The binder covers a patch of β-strands and adjoining loops on a carboxypeptidase regulatory-like domain-containing protein from Bacteroidota. The patch combines a tryptophan, an isoleucine and small side chains with polar and charged neighbours, and the binder is a nanobody. Every structure and outcome described here comes from computation, not from experiment.

The target, which may be one domain of the full protein: MKFTGIKLAAITFAAAGLFAFNSLRSGSIKGTVSPAEGGVRAWAESSTDTLRAPVINGSYEITDAKPGSYKVIIEAKPPYKNAAKDGITVTDGQAADAGEIKLEK

The starting nanobody: QVQLQESGGGLVQAGGSLRLSCTVSGRTLSGPAMGWFRQAAGKGREFVAAMDWEDGNTYHTDSVKGRFTISKDSAKNTMYLQMNSLKPEDTAVYYCAHFIMLTGGIDIDFIDNWGQGTQVTVSS

Computed backbone of the complex, before any changes:
Amino acid sequence: MKFTGIKLAAITFAAAGLFAFNSLRSGSIKGTVSPAEGGVRAWAESSTDTLRAPVINGSYEITDAKPGSYKVIIEAKPPYKNAAKDGITVTDGQAADAGEIKLEK
Amino acid sequence: QVQLQESGGGLVQAGGSLRLSCTVSGRTLSGPAMGWFRQAAGKGREFVAAMDWEDGNTYHTDSVKGRFTISKDSAKNTMYLQMNSLKPEDTAVYYCAHFIMLTGGIDIDFIDNWGQGTQVTVSS
Repeated sequence: MKFTGIKLAAITFAAAGLFAFNSLRSGSIKGTVSPAEGGVRAWAESSTDTLRAPVINGSYEITDAKPGSYKVIIEAKPPYKNAAKDGITVTDGQAADAGEIKLEK
Repeated sequence: QVQLQESGGGLVQAGGSLRLSCTVSGRTLSGPAMGWFRQAAGKGREFVAAMDWEDGNTYHTDSVKGRFTISKDSAKNTMYLQMNSLKPEDTAVYYCAHFIMLTGGIDIDFIDNWGQGTQVTVSS
């Protein structure tokens, strides 16, 4: 448990971290959603963590992302379906750009 | 790599009880929800019960409310499903899962972390 340390477990807190910092060793995941009004939240899942941030004006930034491979999930609102993008790699201290995720109905 | 292991299934007569366990092994699980799904022969997987891991709120499908209770033991990384007043229609393979609660409800297509399943058979 201590080695996963940050069991803060689903815990890293999207809104609180939007402008917080370039954490030592933590990176971030940013991206866009189209149409801009279709996304509610962006989630990032790795083998050990689940993180989130709100989608604001079609953009998001998920902070406090430990290095690793993530699946980004866009939580959409009706009539749009949820969407996902795999293979988003965060390296030490770097911002990963997930690019645009286009929502479909 | 997180692994989920169910146990506690078996054969029971209608009106009986079983307690299922789902133990998380490997690294510490992080995520917003854990829950139980079931799949009867010839049907898709359906939601049974879930718990928000952070705030402890629980959710049950209507057909099991009052009969099934979901709980956890965080020290053991284990989730439980207490199933009382079992009916033949509860017969299924029961799966535990780790997942994100999305707008519009639970989207099974977005659940990647499943256990292997445990059979529950309720005889008349």

Residues are numbered sequentially along each chain, with no antibody numbering scheme. At the start, the binder's CDR1 lays R27 against target T48, while P32, together with I100 of CDR3, rests on target W43 and T50. Further along CDR3, L102, T103, D107 and F110 spread over target I73, E75 and N82 through A84, and D112 forms a salt bridge with target K71. Each variant carries one swap in the binder and is compared with the working design, the best so far, which begins as this starting sequence.

L102R, in CDR3, is predicted to impair binding. The leucine lies against target I73, E75 and N82, whereas the arginine variant cannot be placed on the target with confidence. A nearby glutamate might seem to invite a positive charge, but the nonpolar contact is probably worth more here.

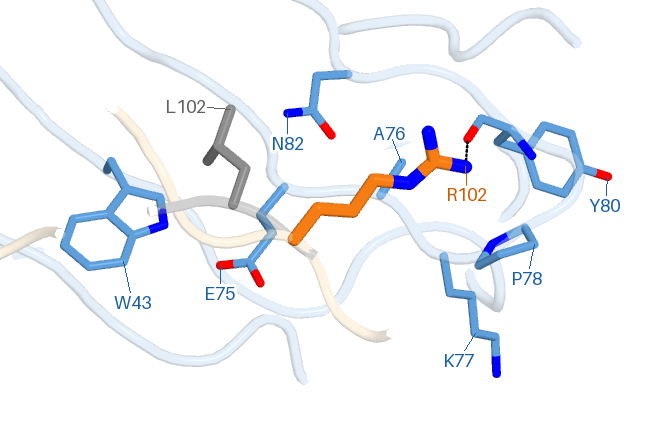
L102R near target W43, E75 and N82, with the old side chain in gray, the new one in orange and target residues in blue. Only one of the repeated predictions is pictured each time, with dashes for its possible hydrogen bonds; a bond that most other predictions lack is treated as absent in the text.

S30R, in CDR1, leaves predicted binding essentially unchanged. Serine only grazes the target's T48, D49 and T50, and arginine does no more, forming no salt bridge with the aspartate. The working design keeps its serine.

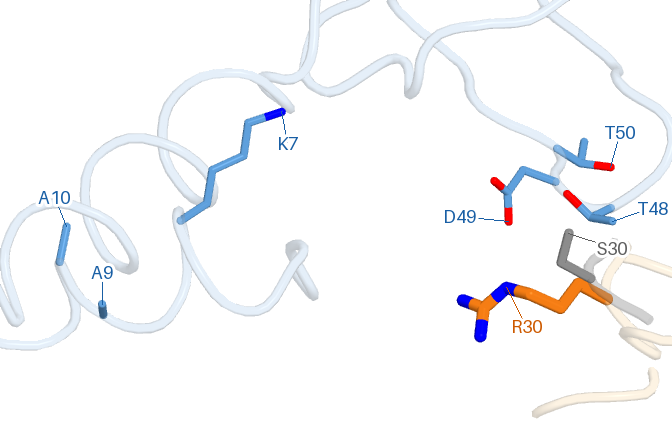
S30R beside target T48, D49 and T50.

The CDR3 swap I100E is predicted to be damaging. Isoleucine sits against target W43 and T50, and with glutamate no reliable complex emerges. A carboxylate pressed against the tryptophan would give up water for little return, which may explain the loss.

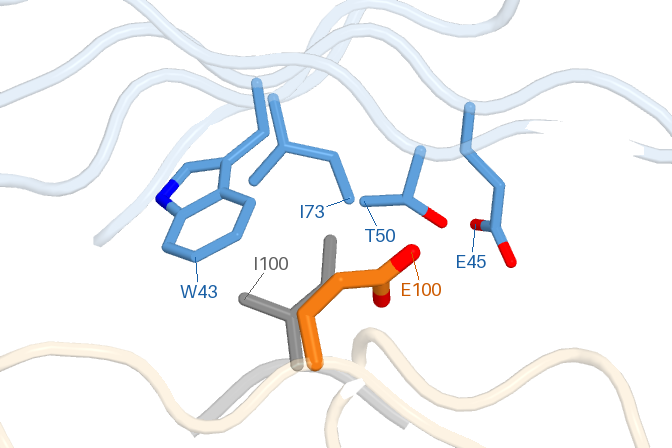
I100E with target W43, E45, T50 and I73.

R27L, in CDR1, is predicted to be tolerated, without a gain that would carry it forward. Leucine leans on target T48 just as arginine does, suggesting that the contact does not depend on a positive charge.

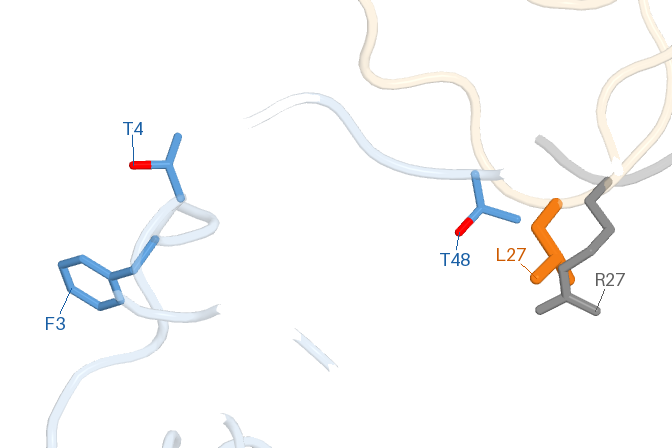
R27L next to target T48.

With G31R, also in CDR1, predicted binding holds level. Glycine merely brushes target T50, while arginine reaches target E45 and forms a salt bridge. Meanwhile the bridge between binder D112 and target K71 disappears, so one ion pair may simply offset the other. The swap is not kept.

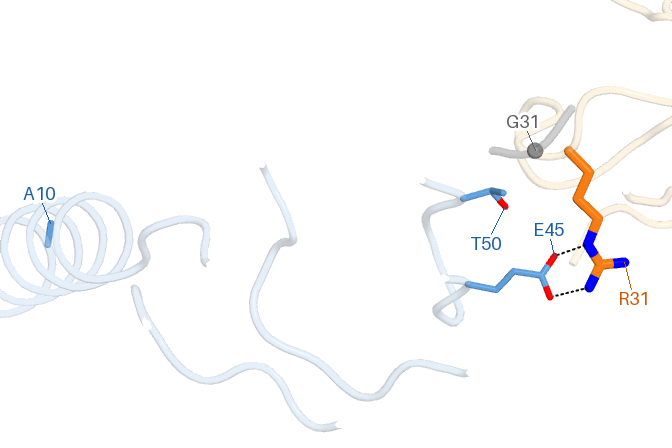
G31R with target E45 and T50.

G31N is predicted to be neutral. Asparagine makes the same glancing contact with target T50 as glycine. The position evidently has room for a side chain, but neither replacement earns anything overall, and glycine stays.

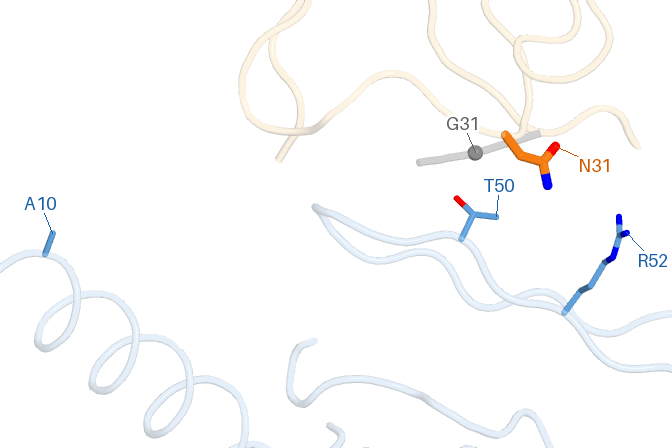
G31N near target T50 and R52.

F110R, in CDR3, is predicted to impair binding. The phenylalanine covers target I73, N82, A83 and A84, and the arginine variant has no well-defined position on the target. This largely uncharged surface probably suits a flat, nonpolar ring much better than a flexible, charged chain.

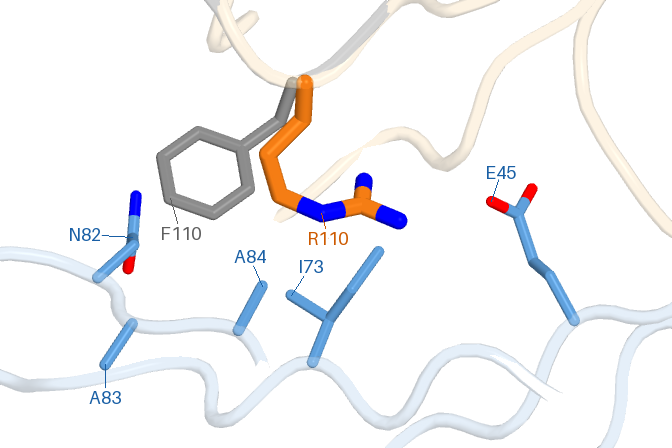
F110R, laid onto the earlier design's pose, with target I73, N82, A83 and A84.

T103G, in CDR3, is predicted to improve binding. Threonine touches target E75 and hydrogen bonds to it through both side chain and backbone, and glycine retains just the backbone bond. The contacts do not explain the gain, though glycine may let the loop settle with less strain. G103 enters the working design.

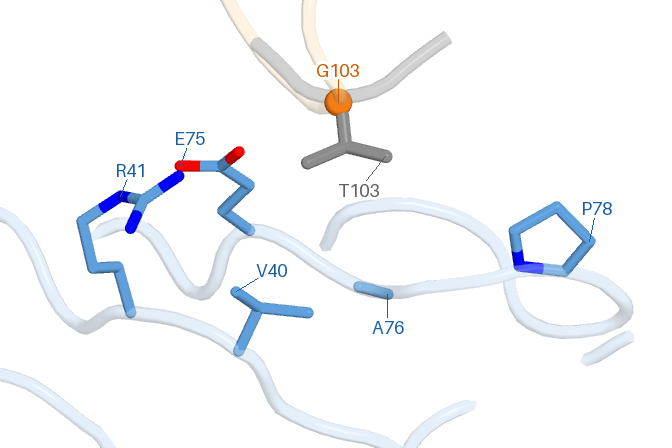
T103G beside target R41, E75 and A76.

F110Y is predicted to be damaging. Tyrosine still meets target I73 and N82 and adds a hydrogen bond to the N82 backbone, but it loses the contact that phenylalanine makes with target A83 and A84. Accommodating the hydroxyl may displace the ring, and the new bond apparently does not cover the cost.

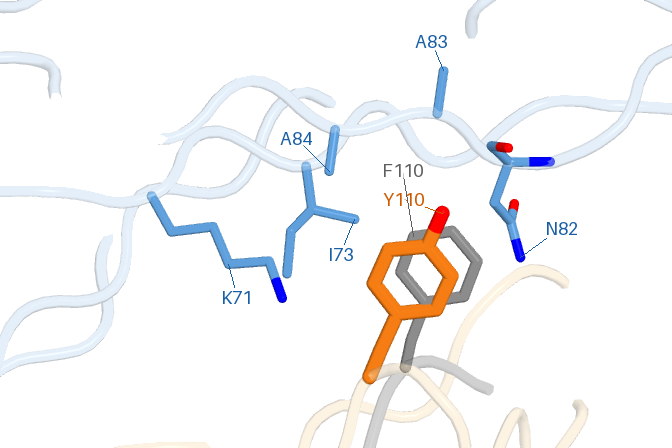
F110Y with target I73, N82, A83 and A84.

I100M is predicted to impair binding severely. Where isoleucine rests on target W43 and T50, methionine leaves the binder without a dependable docking arrangement. Since methionine is also hydrophobic, the site seems to need isoleucine's compact, branched shape as well as its nonpolar character.

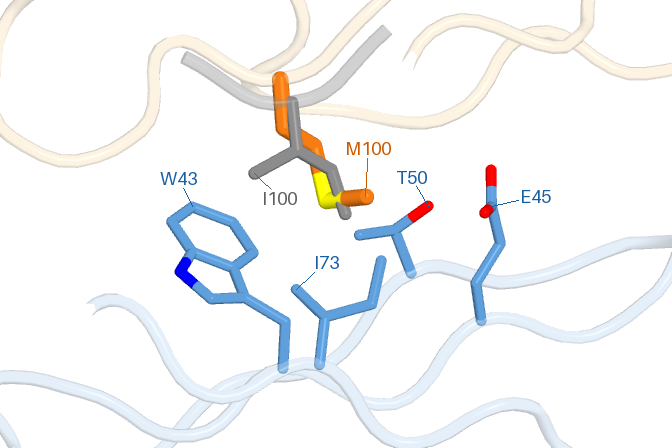
I100M among target W43, T50 and I73.

For D107G, in CDR3, the predicted damage is large. The aspartate hydrogen bonds to target N82, and with glycine the complex as a whole becomes uncertain. That bond may be an important anchor, or the aspartate may help hold the loop in shape; this variant cannot separate the two.

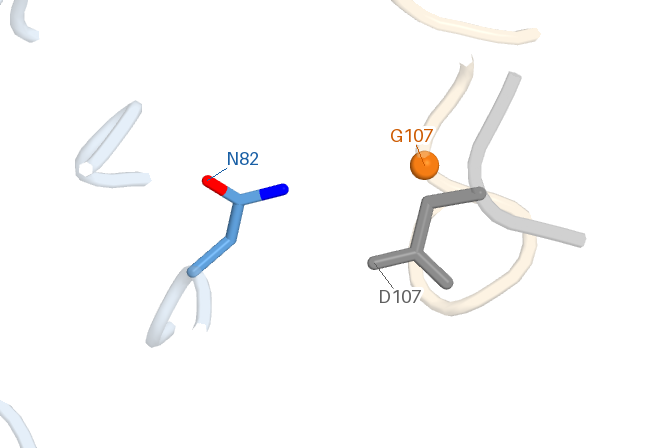
D107G opposite target N82.

I100P is predicted to be highly damaging. No trustworthy complex remains to replace the one in which isoleucine meets target W43 and T50. Proline removes a backbone NH and restricts the chain near the base of CDR3, so it may disturb the loop as well as the local fit.

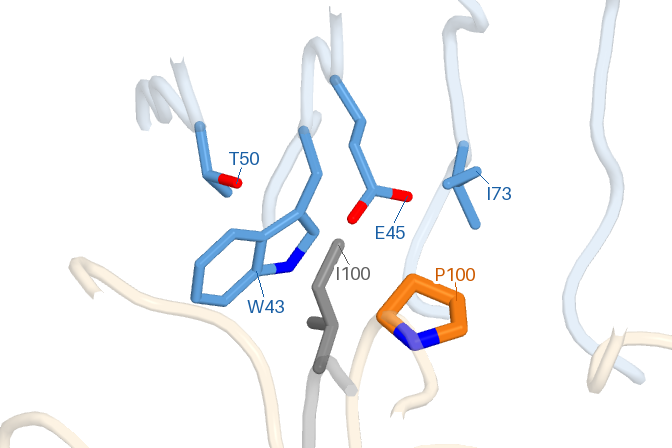
I100P with target W43, E45 and T50.

With L102P, predicted binding is sharply impaired. Leucine reaches target I73, E75 and N82, while the proline variant finds no convincing seat. Proline's short ring probably cannot span that surface, and it may also bend the backbone beside the hydrogen bond from binder G103.

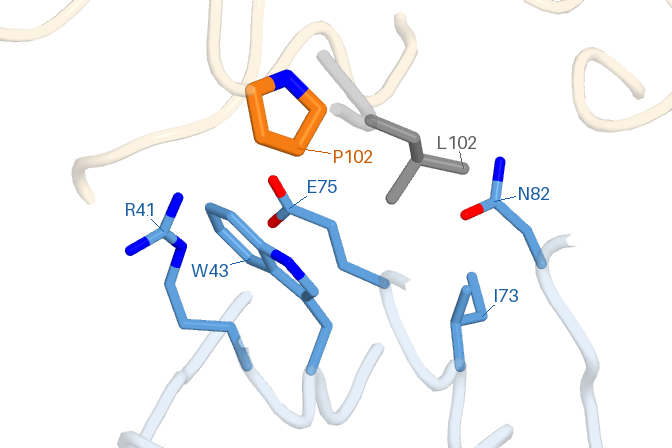
L102P, overlaid on the earlier design's pose, near target I73, E75 and N82.

E54I, in CDR2, is predicted to improve binding greatly. Glutamate forms a salt bridge with target R52, and isoleucine instead nestles against that same residue. Arginine offers a hydrocarbon stem as well as a charge, and covering it may pay better than an ion pair that must compete with water. The working design now carries I54 alongside G103.

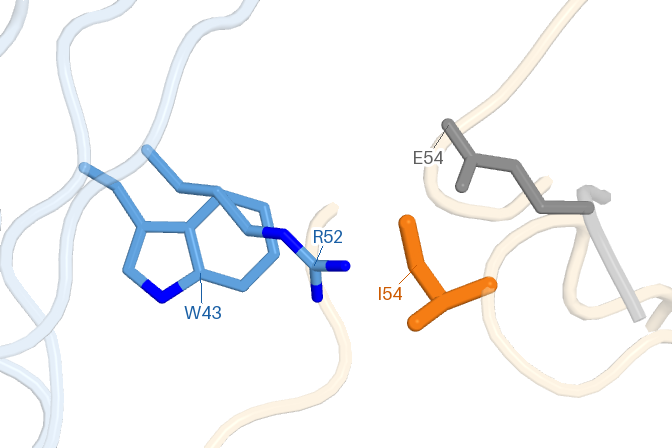
E54I with target W43 and R52.

L102F is predicted to be advantageous. Phenylalanine keeps leucine's contacts with target I73, E75 and N82 and extends to target W43. Binder I54 now reaches W43 too, although binder F110 loses touch with target A84. The larger ring plausibly completes a hydrophobic cluster around the tryptophan, which fits the poor showing of arginine and proline here. F102 joins the working design.

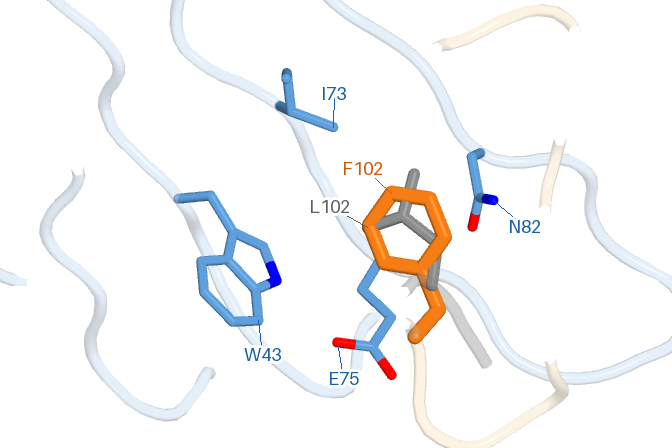
L102F against target W43, I73, E75 and N82.

The CDR3 swap I108L is predicted to be tolerated. Neither isoleucine nor leucine makes lasting contact with the target, so this conservative exchange has little at the interface to alter. The working design retains I108.

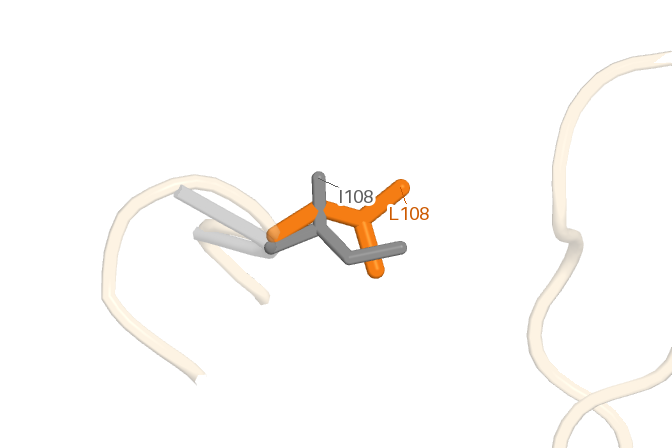
I108L, with no target residue close enough to be drawn.

P32L, in CDR1, makes no appreciable difference to predicted binding. Proline contacts target W43 and T50, whereas leucine keeps only T50 and the nanobody sits differently. Binder T28 gains hydrogen bonds to the backbone of target T48 as binder R27 loses its own. Binder I54 also leaves target W43 and R52, and binder D112 comes near the like-charged target E45. The level outcome thus seems to conceal offsetting changes, and proline stays.

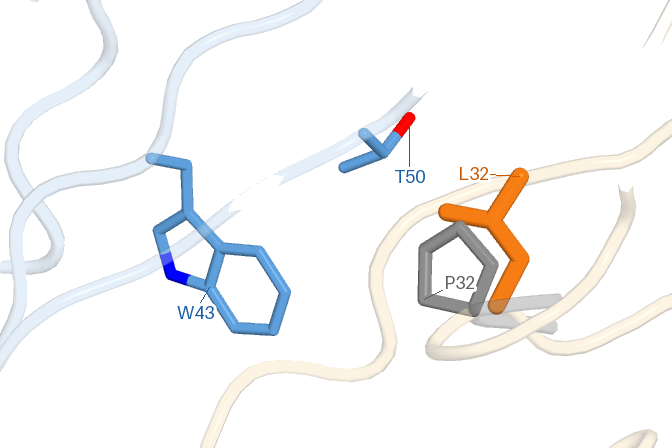
P32L beside target W43 and T50.

F102R is predicted to damage binding heavily. The ring spanning target W43, I73, E75 and N82 is gone, and the binder's placement is no longer credible. As when it replaced leucine, arginine appears unable to stand in for a hydrophobic side chain here, even with I54 and G103 present.

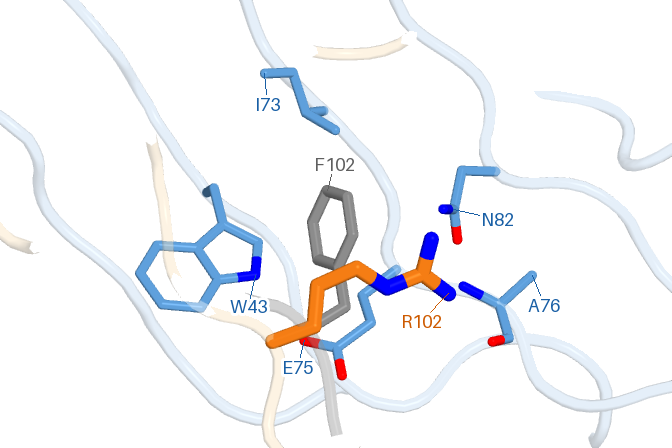
F102R, superposed on the earlier design's pose, with target W43, I73, E75 and N82.

F110I is predicted to impair binding substantially. Isoleucine preserves phenylalanine's contacts with target I73, N82 and A83, adds A84, and makes a backbone hydrogen bond to target K71, while binder P32 loses target W43. These contacts do not readily account for so large a drop. Taken with arginine and tyrosine, the result suggests that the site prefers the particular shape of an unsubstituted ring.

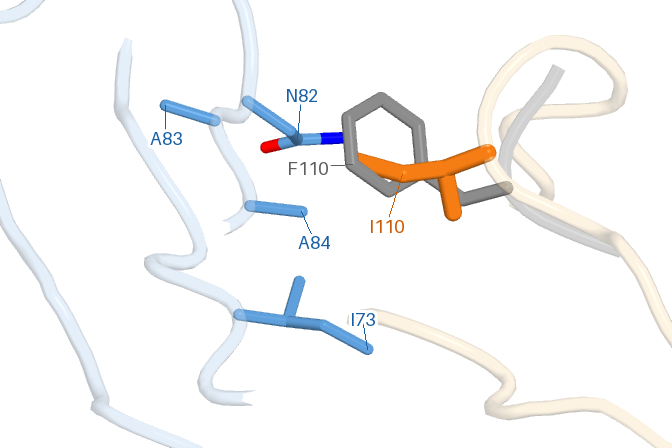
F110I with target I73, N82, A83 and A84.

The best design overall combines E54I, L102F and T103G. Its interface is modelled with confidence, and it is predicted to bind much better than the starting nanobody.

Its sequence: QVQLQESGGGLVQAGGSLRLSCTVSGRTLSGPAMGWFRQAAGKGREFVAAMDWIDGNTYHTDSVKGRFTISKDSAKNTMYLQMNSLKPEDTAVYYCAHFIMFGGGIDIDFIDNWGQGTQVTVSS

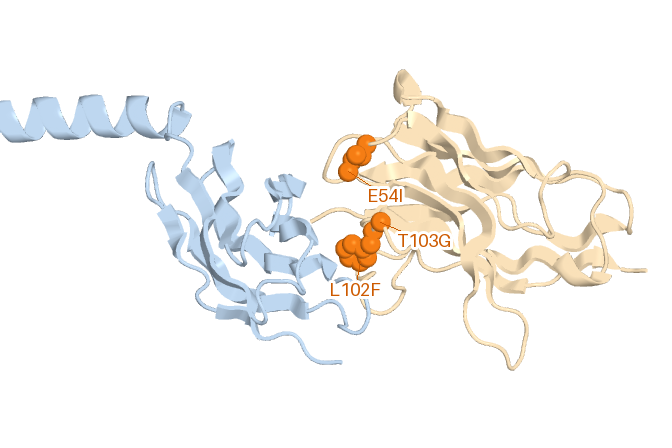
The whole final complex, with the target in pale blue, the binder in pale orange and the side chains that differ from the start as orange spheres.

The predictions favor a binder that covers target W43 and I73 with well-fitted hydrophobic side chains, mostly from CDR3. That means isoleucine at binder position 100 against target W43 and T50, phenylalanine at 102 spanning W43 to N82, and phenylalanine at 110 over I73, N82 and A83. From CDR2, isoleucine at 54 is preferred to glutamate against target R52. Among the polar contacts, they favor keeping the aspartate at 107 for target N82, and glycine at 103, whose backbone suffices to engage target E75. The CDR1 positions tested and binder position 108 accept the swaps tried without any predicted benefit.

The things to avoid are the charged replacements at binder positions 100, 102 and 110, proline at 100 or 102, and glycine at 107. Even mild changes, methionine at 100 and tyrosine or isoleucine at 110, are predicted to be costly. On this surface, the predictions favor close nonpolar fit over an extra salt bridge or hydrogen bond.